Student: The target is a nuclease domain-containing protein from Halorhodospira, or possibly one domain of it.

Target sequence: MGLKRRPIRNRRLLDSARGRPCELRVPGVCQGGTETTVAAHSNWSEDGKAAGQKADDIFHARACAACHRWLDEGSAPDAEKRELFHRGLKRTWRRLIDEGVIQLEGVWS

Starting binder: QKSYTREQFRKMLKSPKGFINFMIFLLNGGELPPDLFDSFDDDDDDDDDDDGGLTFRTADGTATKITWDEFIKKLVKASNNGSFSFSLRIQ

Structure prediction before any mutation:
């Protein structure tokens, strides 16, 4: 059962990663800094990844070049990659919400 | 109609997968999916950059930080009356 909707494609969402810290933070791999950070897309089909098609733009983690290469090309087990990606994804969403790129609206105190 | 506890919401939102699935629910709208609370038996609370809450915005763009405890309290209340007053919008 899948949604037959167009994937989310939003340049502003992806460009917001520029100059920001890495959120993927792979131990022993992460290079730190902000200079190489990109929006690294999920590699998993439940997030919209398919042959020749990137996951929806909301399913990205901010990643330095080293962490991004680890995610896409590294030999770590799939379960480890999924775990670290989901943690990075949550951190990335929290940054996007704080920065107003994703706007959370509603009742508060 | 199910009602959910503060602990159920807290556990769900601490899970990276649970957090993301809940945010997608807010983005899409509709009814609260009951399986949101079933998809994470692994408790994961090692988010060291958690600054204790989320930023909410009013219609005029004013940003307000609310604590996780206050957010969860409002979610429990919303789930009990079957209507969430929270939404997400991508800029």
């Amino acid at each position: 059962m899948g949604l037959k909707r167009r994937p989310i494609r939003n340049r502003r969402l992806l460009d917001s990663a520029r100059g920001r810290p890495c959120e993927l933070r792979v131990p022993g791999v992460c290079q730190g800094g902000t200079e190489t950070t990109v929006a690294a897309h999920s590699n998993w089909s439940e997030d919209g990844k398919a042959a020749g098609q990137k996951a929806d733009d909301i399913f990205h983690a901010r990643a330095c070049a080293a962490c991004h290469r680890w995610l896409d090309e590294g030999s770590a087990p799939d379960a480890e990659k999924r775990e670290l990606f989901h943690r990075g994804l949550k951190r990335t969403w929290r940054r996007l919400i704080d920065e107003g790129v994703i706007q959370l609206e509603g009742v508060w105190s | 109609q199910k009602s959910y506890t503060r602990e159920q919401f807290r556990k769900m939102l601490k899970s990276p997968k649970g957090f993301i699935n809940f945010m997608i629910f807010l983005l899409n709208g509709g009814e609260l999916p009951p399986d949101l609370f079933d998809s994470f038996d692994d408790d994961d609370d090692d988010d060291d950059d958690d600054d204790g809450g989320l930023t909410f915005r009013t219609a005029d763009g004013t940003a307000t930080k609310i604590t996780w405890d206050e957010f969860i309290k409002k979610l429990v209340k919303a789930s009990n009356n079957g209507s969430f007053s929270f939404s997400l919008r991508i800029q």

Tutor: The structures and binding outcomes we discuss are all computer predictions, not measurements.

Student: Should I prioritize a binder with p.Asp44Gln and p.Phe56Lys?

Tutor: No, predicted binding falls sharply. The binder's loop residue Asp44 only grazes the target's Arg87, while Phe56, in its first strand, rests against the target's Leu104, Glu105, Gly106 and Trp108. The variant has no reliable pose. A charged lysine may suit that partly hydrophobic patch poorly, but the two mutations can't be separated.

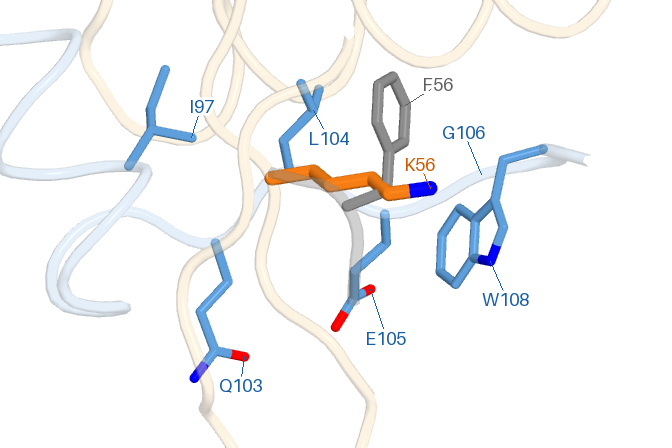
p.Phe56Lys laid onto the earlier pose, old side chain gray and new orange, with target residues including Leu104 and Trp108 in blue. Throughout, dashed lines are the polar contacts of just the one model drawn; a bond that most other predictions lack is treated as absent in the text.

Student: With p.Phe56Met and p.Ile90Met, is predicted binding stronger or weaker?

Tutor: Much weaker than the start, again with no dependable pose. The binder's Ile90, in its third strand, originally lies against the target's Ile8. Methionine is hydrophobic but flexible, so shape may matter too. Both designs lacking Phe56 fare badly, which hints that its ring is important.

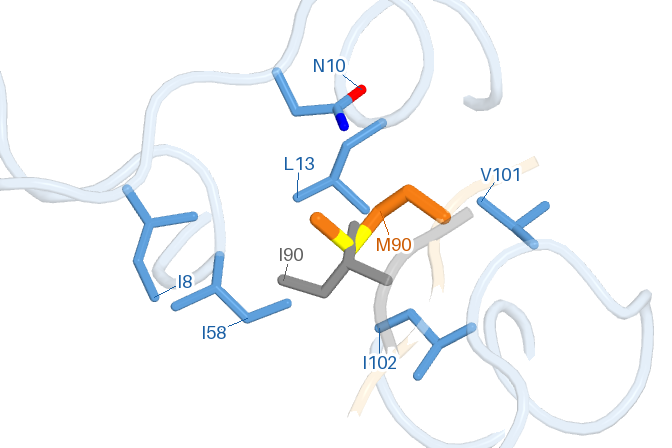
p.Ile90Met near the target's Ile8, Leu13 and Ile102.

Student: Any binding penalty from p.Asp49Phe and p.Glu70Gln?

Tutor: None; the prediction is a bonus, and this becomes the best design so far. In the binder's third helix, Asp49 forms salt bridges with the target's Arg25 and Arg95 but sits near its like-charged Glu23. Phe49 instead leans on the target's Arg94. Relieving repulsion and covering an arginine with a ring could help. Position 70, in the fourth helix, has no stable contact either way, though it could contribute indirectly. Both mutations carry forward.

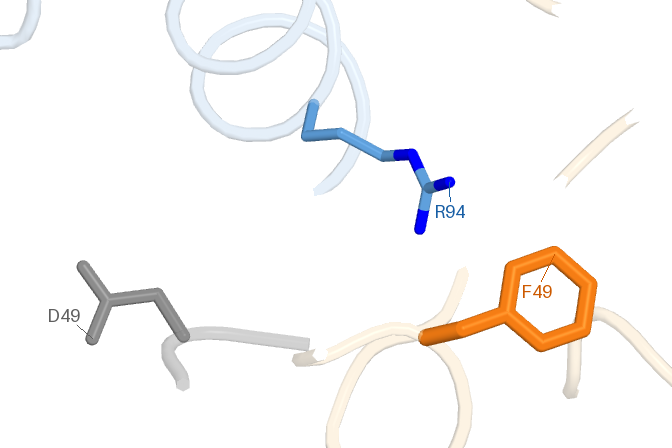
p.Asp49Phe beside the target's Arg94, with the old binder laid onto the new pose.

Student: Do p.Lys14Arg and p.Phe86Tyr reduce the binder's hold?

Tutor: No, the predicted hold is about the same, so neither is kept. Position 14, in the first helix, stays positive and only brushes the target's Lys90. In the third strand, Phe86 meets the target's Gly106 and Trp108, whereas tyrosine skims Leu104 through Val107. These conservative swaps seem tolerated.

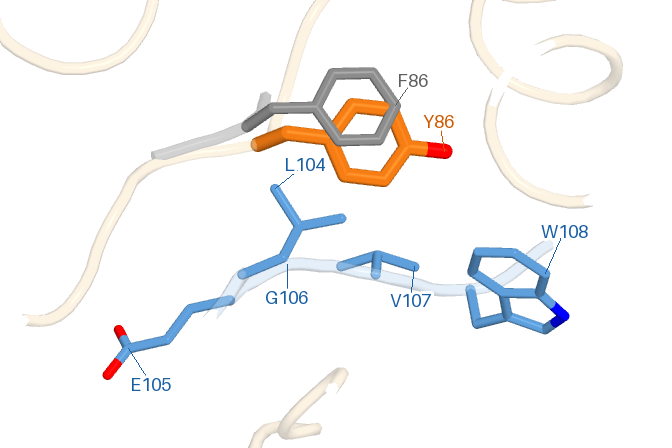
p.Phe86Tyr alongside target residues Leu104 through Trp108.

Student: Should p.Phe19Ala with p.Asp45Glu be a priority?

Tutor: No, predicted binding falls. Phe19, in the binder's second helix, spans the target's Lys90, Trp93 and Arg94; alanine reaches only Lys90. Loop position 45 has no lasting contact with either acid. Lost coverage of the target's helix is a plausible cause, though not isolated.

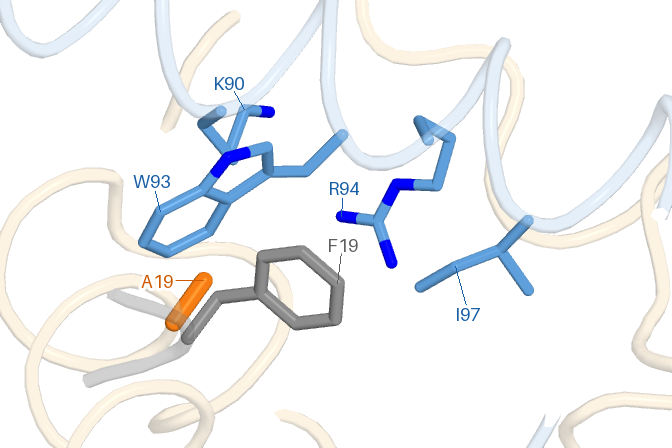
p.Phe19Ala facing the target's Lys90, Trp93 and Arg94.

Student: Stronger or weaker for p.Lys65Arg with p.Leu88Val?

Tutor: Stronger, by prediction, making this the best design so far, with both mutations retained. In the binder's second strand, Lys65 hardly reaches the target's Asp98. Arginine, longer and richer in hydrogen-bond donors, forms a salt bridge with it and a hydrogen bond to its backbone. Val88, in the third strand, touches the target's Ile102 and Leu104 more lightly than leucine does, but valine favors strands. Either mutation could be responsible.

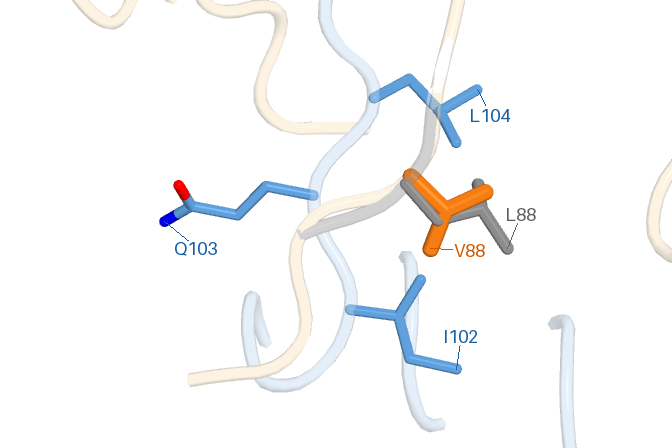
p.Leu88Val near the target's Ile102, Gln103 and Leu104.

Student: Is there a penalty for p.Leu27Val and p.Gln91Asn?

Tutor: Yes, a predicted penalty. Position 27, in the second helix, still meets the target's Leu3 and adds a backbone hydrogen bond to Arg5. At the binder's end, Asn91 keeps backbone bonds with the target's Arg12 and Val101, but trades packing against Val101 and Gln103 for a hydrogen bond to Gln103. Shorter side chains may fill these sites less well.

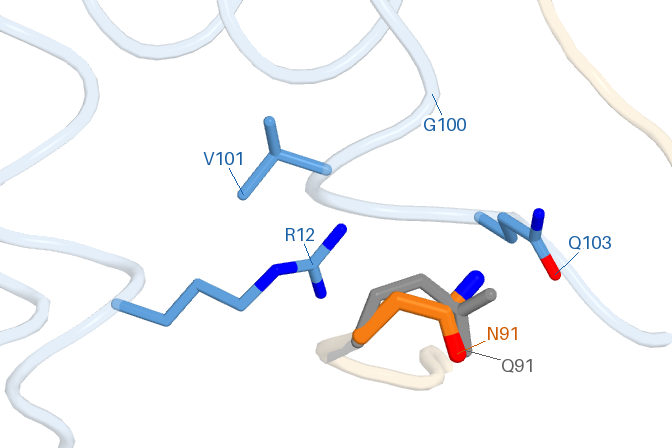
p.Gln91Asn beside the target's Arg12, Val101 and Gln103.

Student: Do p.Thr55Asn and p.Ser83Asn loosen the hold?

Tutor: No, the modelled hold is essentially unaffected, and neither is adopted. Both residues at position 55, in the first strand, touch the target's Gln103 and pair with Leu104 through the backbone, which needs no particular side chain. Loop position 83 goes from no stable contact to grazing the target's Trp108 and Ser109.

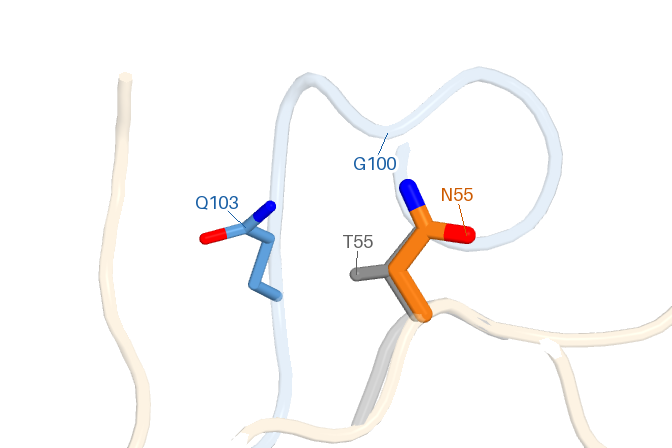
p.Thr55Asn near the target's Gly100 and Gln103.

Student: Would you prioritize p.Phe71Thr with p.Arg89Ser?

Tutor: No, predicted binding drops steeply. Phe71, in the fourth helix, rests on the target's Leu104, a contact that small, polar threonine loses. In the third strand, Ser89 keeps backbone pairing with the target's Gln103 but gives up arginine's packing and salt bridge with Glu105. Either loss could matter.

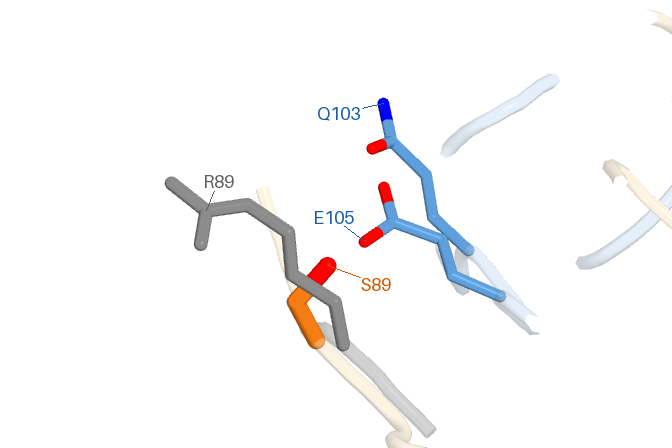
p.Arg89Ser opposite the target's Gln103 and Glu105.

Student: Pick the word for p.Lys14Met with p.Ser83Asn: stronger or weaker?

Tutor: Weaker, in the prediction. The binder's Met14 makes a backbone hydrogen bond to the target's Lys90, which lysine only brushes, and position 83 has no steady contact before or after. The local contacts don't explain the decline.

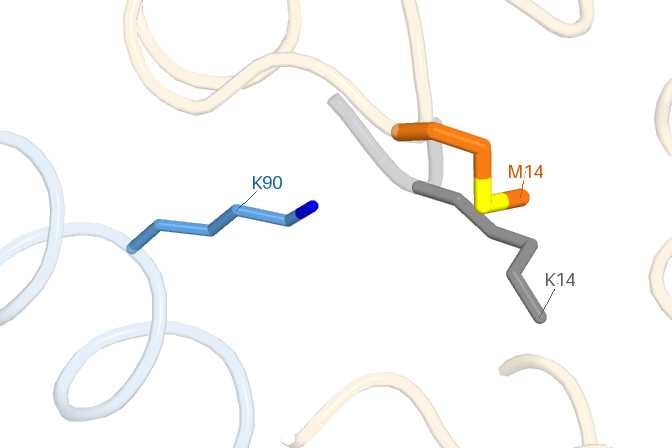
p.Lys14Met beside the target's Lys90.

Student: Any cost from p.Ala59Ser and p.Asn81Ser?

Tutor: None predicted, and no bonus, so neither is kept. Loop position 59 skims the target's Gly106, and as serine also Val107. Position 81, in the fourth helix, gains only a faint touch on the target's Ser109. Both seem peripheral.

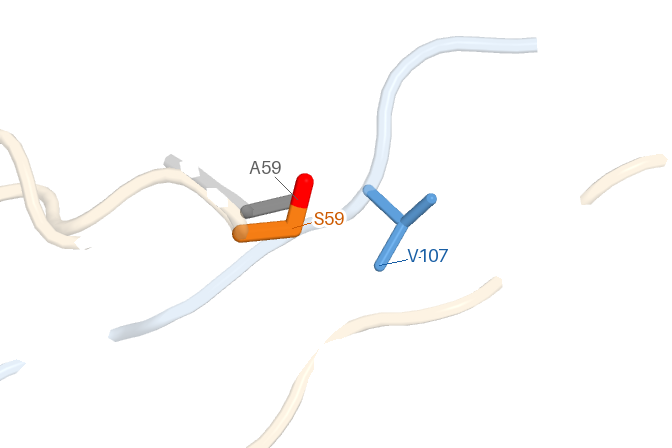
p.Ala59Ser near the target's Val107.

Student: Do p.Asn28Asp and p.Trp68Asp weaken the hold?

Tutor: Yes, the predicted hold is greatly reduced, and no trustworthy pose emerges. Asn28, in the second helix, hydrogen-bonds to the backbone of the target's Gly2 and Lys4; aspartate lacks its side-chain donor. Trp68, in the fourth helix, covers the target's Arg94, Ile97 and Leu104, a largely nonpolar surface ill suited to a small acid. Either change might be disruptive.

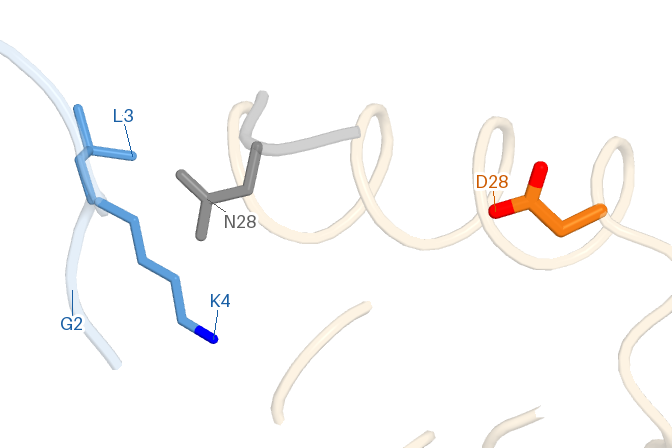
p.Asn28Asp laid onto the earlier pose, beside the target's Gly2, Leu3 and Lys4.

Student: Should I move p.Leu13Phe with p.Phe71Thr up my list?

Tutor: No, predicted binding is far lower. The binder's position 13, in its first helix, makes only glancing contact with the target's Lys90 either way. Thr71 again loses the target's Leu104. Two large drops now share p.Phe71Thr, making it a suspect, though it never appears alone.

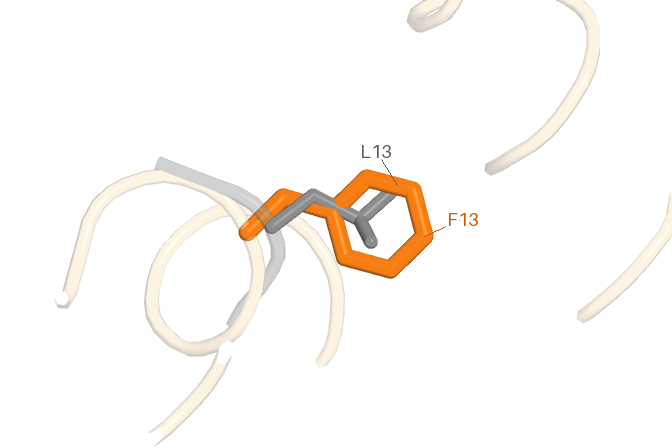
p.Leu13Phe, with no target residue close enough to draw.

Student: Is binding stronger or weaker with p.Asp46Tyr and p.Arg57Tyr?

Tutor: The prediction is weaker. The binder's loop residue Asp46 forms salt bridges with the target's Lys90 and Arg94, while tyrosine finds no stable partner. In the first strand, Tyr57 preserves backbone pairing with the target's Leu104 and Gly106 but loses arginine's hydrogen bond to Gln103. Charged side chains may suit both sites better.

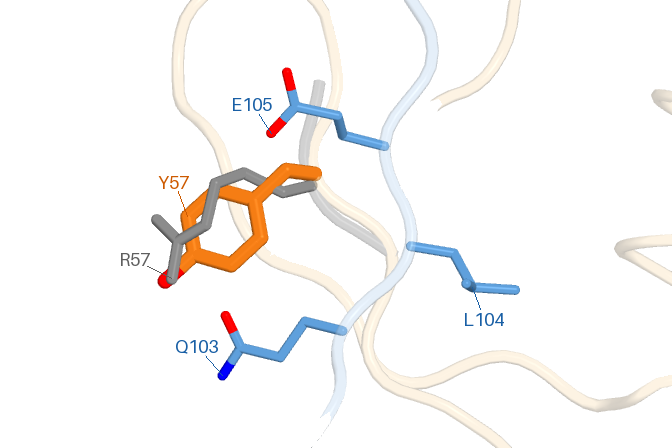
p.Arg57Tyr beside the target's Gln103, Leu104 and Glu105.

Student: Any penalty from p.Ile24Thr and p.Thr55Asn?

Tutor: Yes, one is predicted. Ile24, in the second helix, nestles against the target's Met1 and Phe59; threonine merely grazes Phe59 and Trp93. The binder's nearby Leu27 and Asn28 also lose contacts. Asn55 keeps threonine's interactions and was tolerated earlier, so I suspect the lost hydrophobic packing.

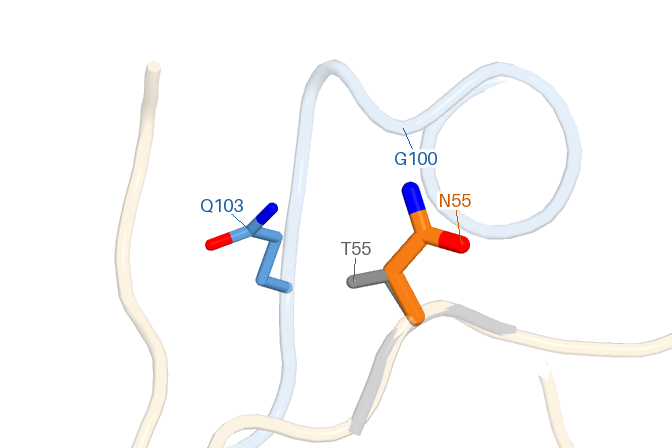
p.Thr55Asn next to the target's Gly100 and Gln103.

Student: Do p.Phe49Met and p.Phe86Val reduce the grip?

Tutor: No, the computed grip is about equal, and the best design so far stands. The binder's Met49 still lies against the target's Arg94, suggesting that a ring is unnecessary there. Position 86 trades the target's Gly106 for Trp108, and appears to accept varied hydrophobic shapes.

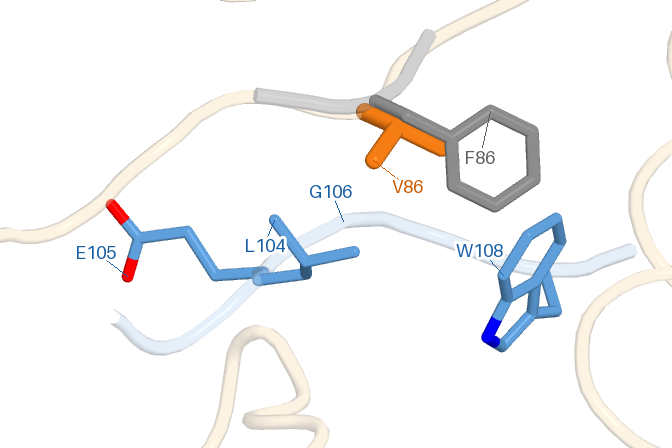
p.Phe86Val near the target's Gly106 and Trp108.

Student: Should I favor p.Gly53Val with p.Ile90Leu?

Tutor: No particular reason; predicted binding is about unchanged, so neither is kept. Loop position 53 retains its backbone hydrogen bond to the target's Asp98. Leu90 keeps the target's Ile8 but loses its Leu13. The binder's Arg65 also loses its salt bridge, so that bridge may not be essential.

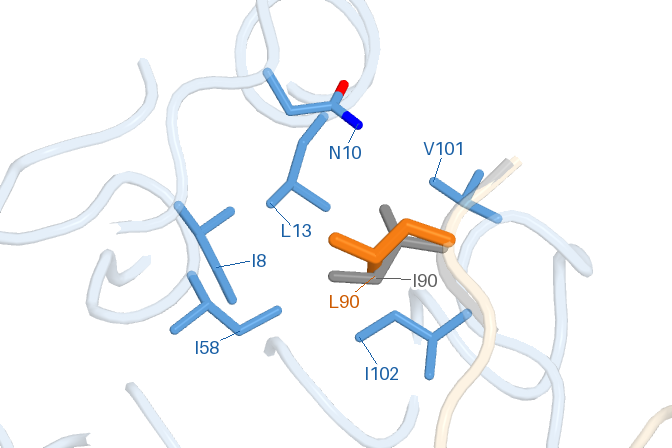
p.Ile90Leu near the target's Ile8, Leu13 and Ile102.

Student: Stronger or weaker with p.Phe71Leu and p.Ser87Tyr?

Tutor: Weaker, as modelled. The binder's Leu71 touches the target's Trp108 instead of Leu104. In the third strand, Tyr87 keeps backbone pairing with the target's Glu105 but replaces serine's hydrogen bond with packing. Either could hurt, although every replacement of Phe71 loses Leu104 and accompanies a decline.

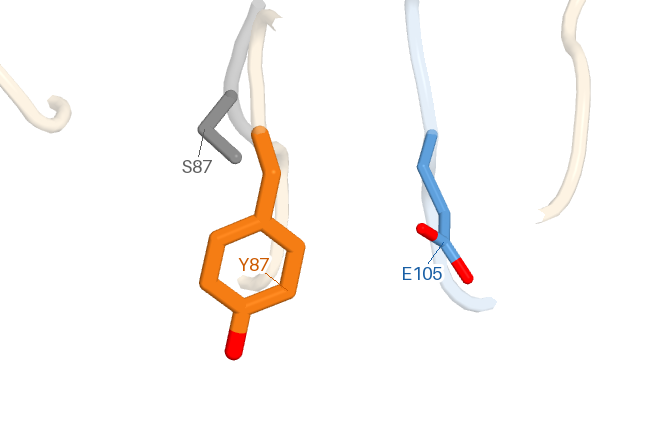
p.Ser87Tyr beside the target's Glu105.

Student: Which design is best overall?

Tutor: The one carrying p.Asp49Phe, p.Glu70Gln, p.Lys65Arg and p.Leu88Val. It is predicted to bind better than the start, with a confidently modelled interface.

Final binder: QKSYTREQFRKMLKSPKGFINFMIFLLNGGELPPDLFDSFDDDDDDDDFDDGGLTFRTADGTATRITWDQFIKKLVKASNNGSFSFSVRIQ

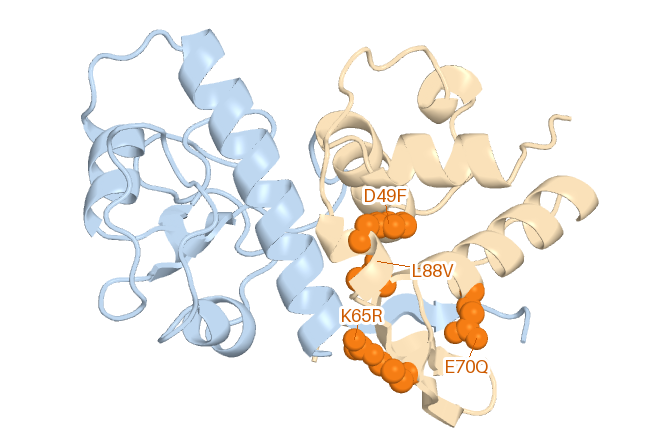
The final complex, target pale blue and binder pale orange, with side chains that differ from the start as orange spheres.

Student: What does this target want from a binder?

Tutor: Mutations come in pairs here, so individual preferences are inferences. The predictions favor binder strands that pair, backbone to backbone, with the target's Val101 to Val107 stretch, through positions 55, 57, 85, 87, 89 and 91. They favor aromatic binder residues at 56, 68 and 71 around the target's Leu104, and the binder's Phe19 and Ile24 against the target's Trp93 and Phe59, respectively. At binder position 49, phenylalanine or methionine suits the target's Arg94.

Among polar contacts, they favor the binder's Asp46 near the target's Lys90 and Arg94, Arg65 near Asp98, and Arg57 and Arg89 near Gln103 and Glu105. The binder's Asn28 supplies hydrogen bonds to the target's N-terminal backbone. Binder positions 55, 59, 81 and 86 look more forgiving.

The predictions argue against shrinking the aromatic anchors, putting charges into hydrophobic contacts, or giving up those polar partners for tyrosine or serine.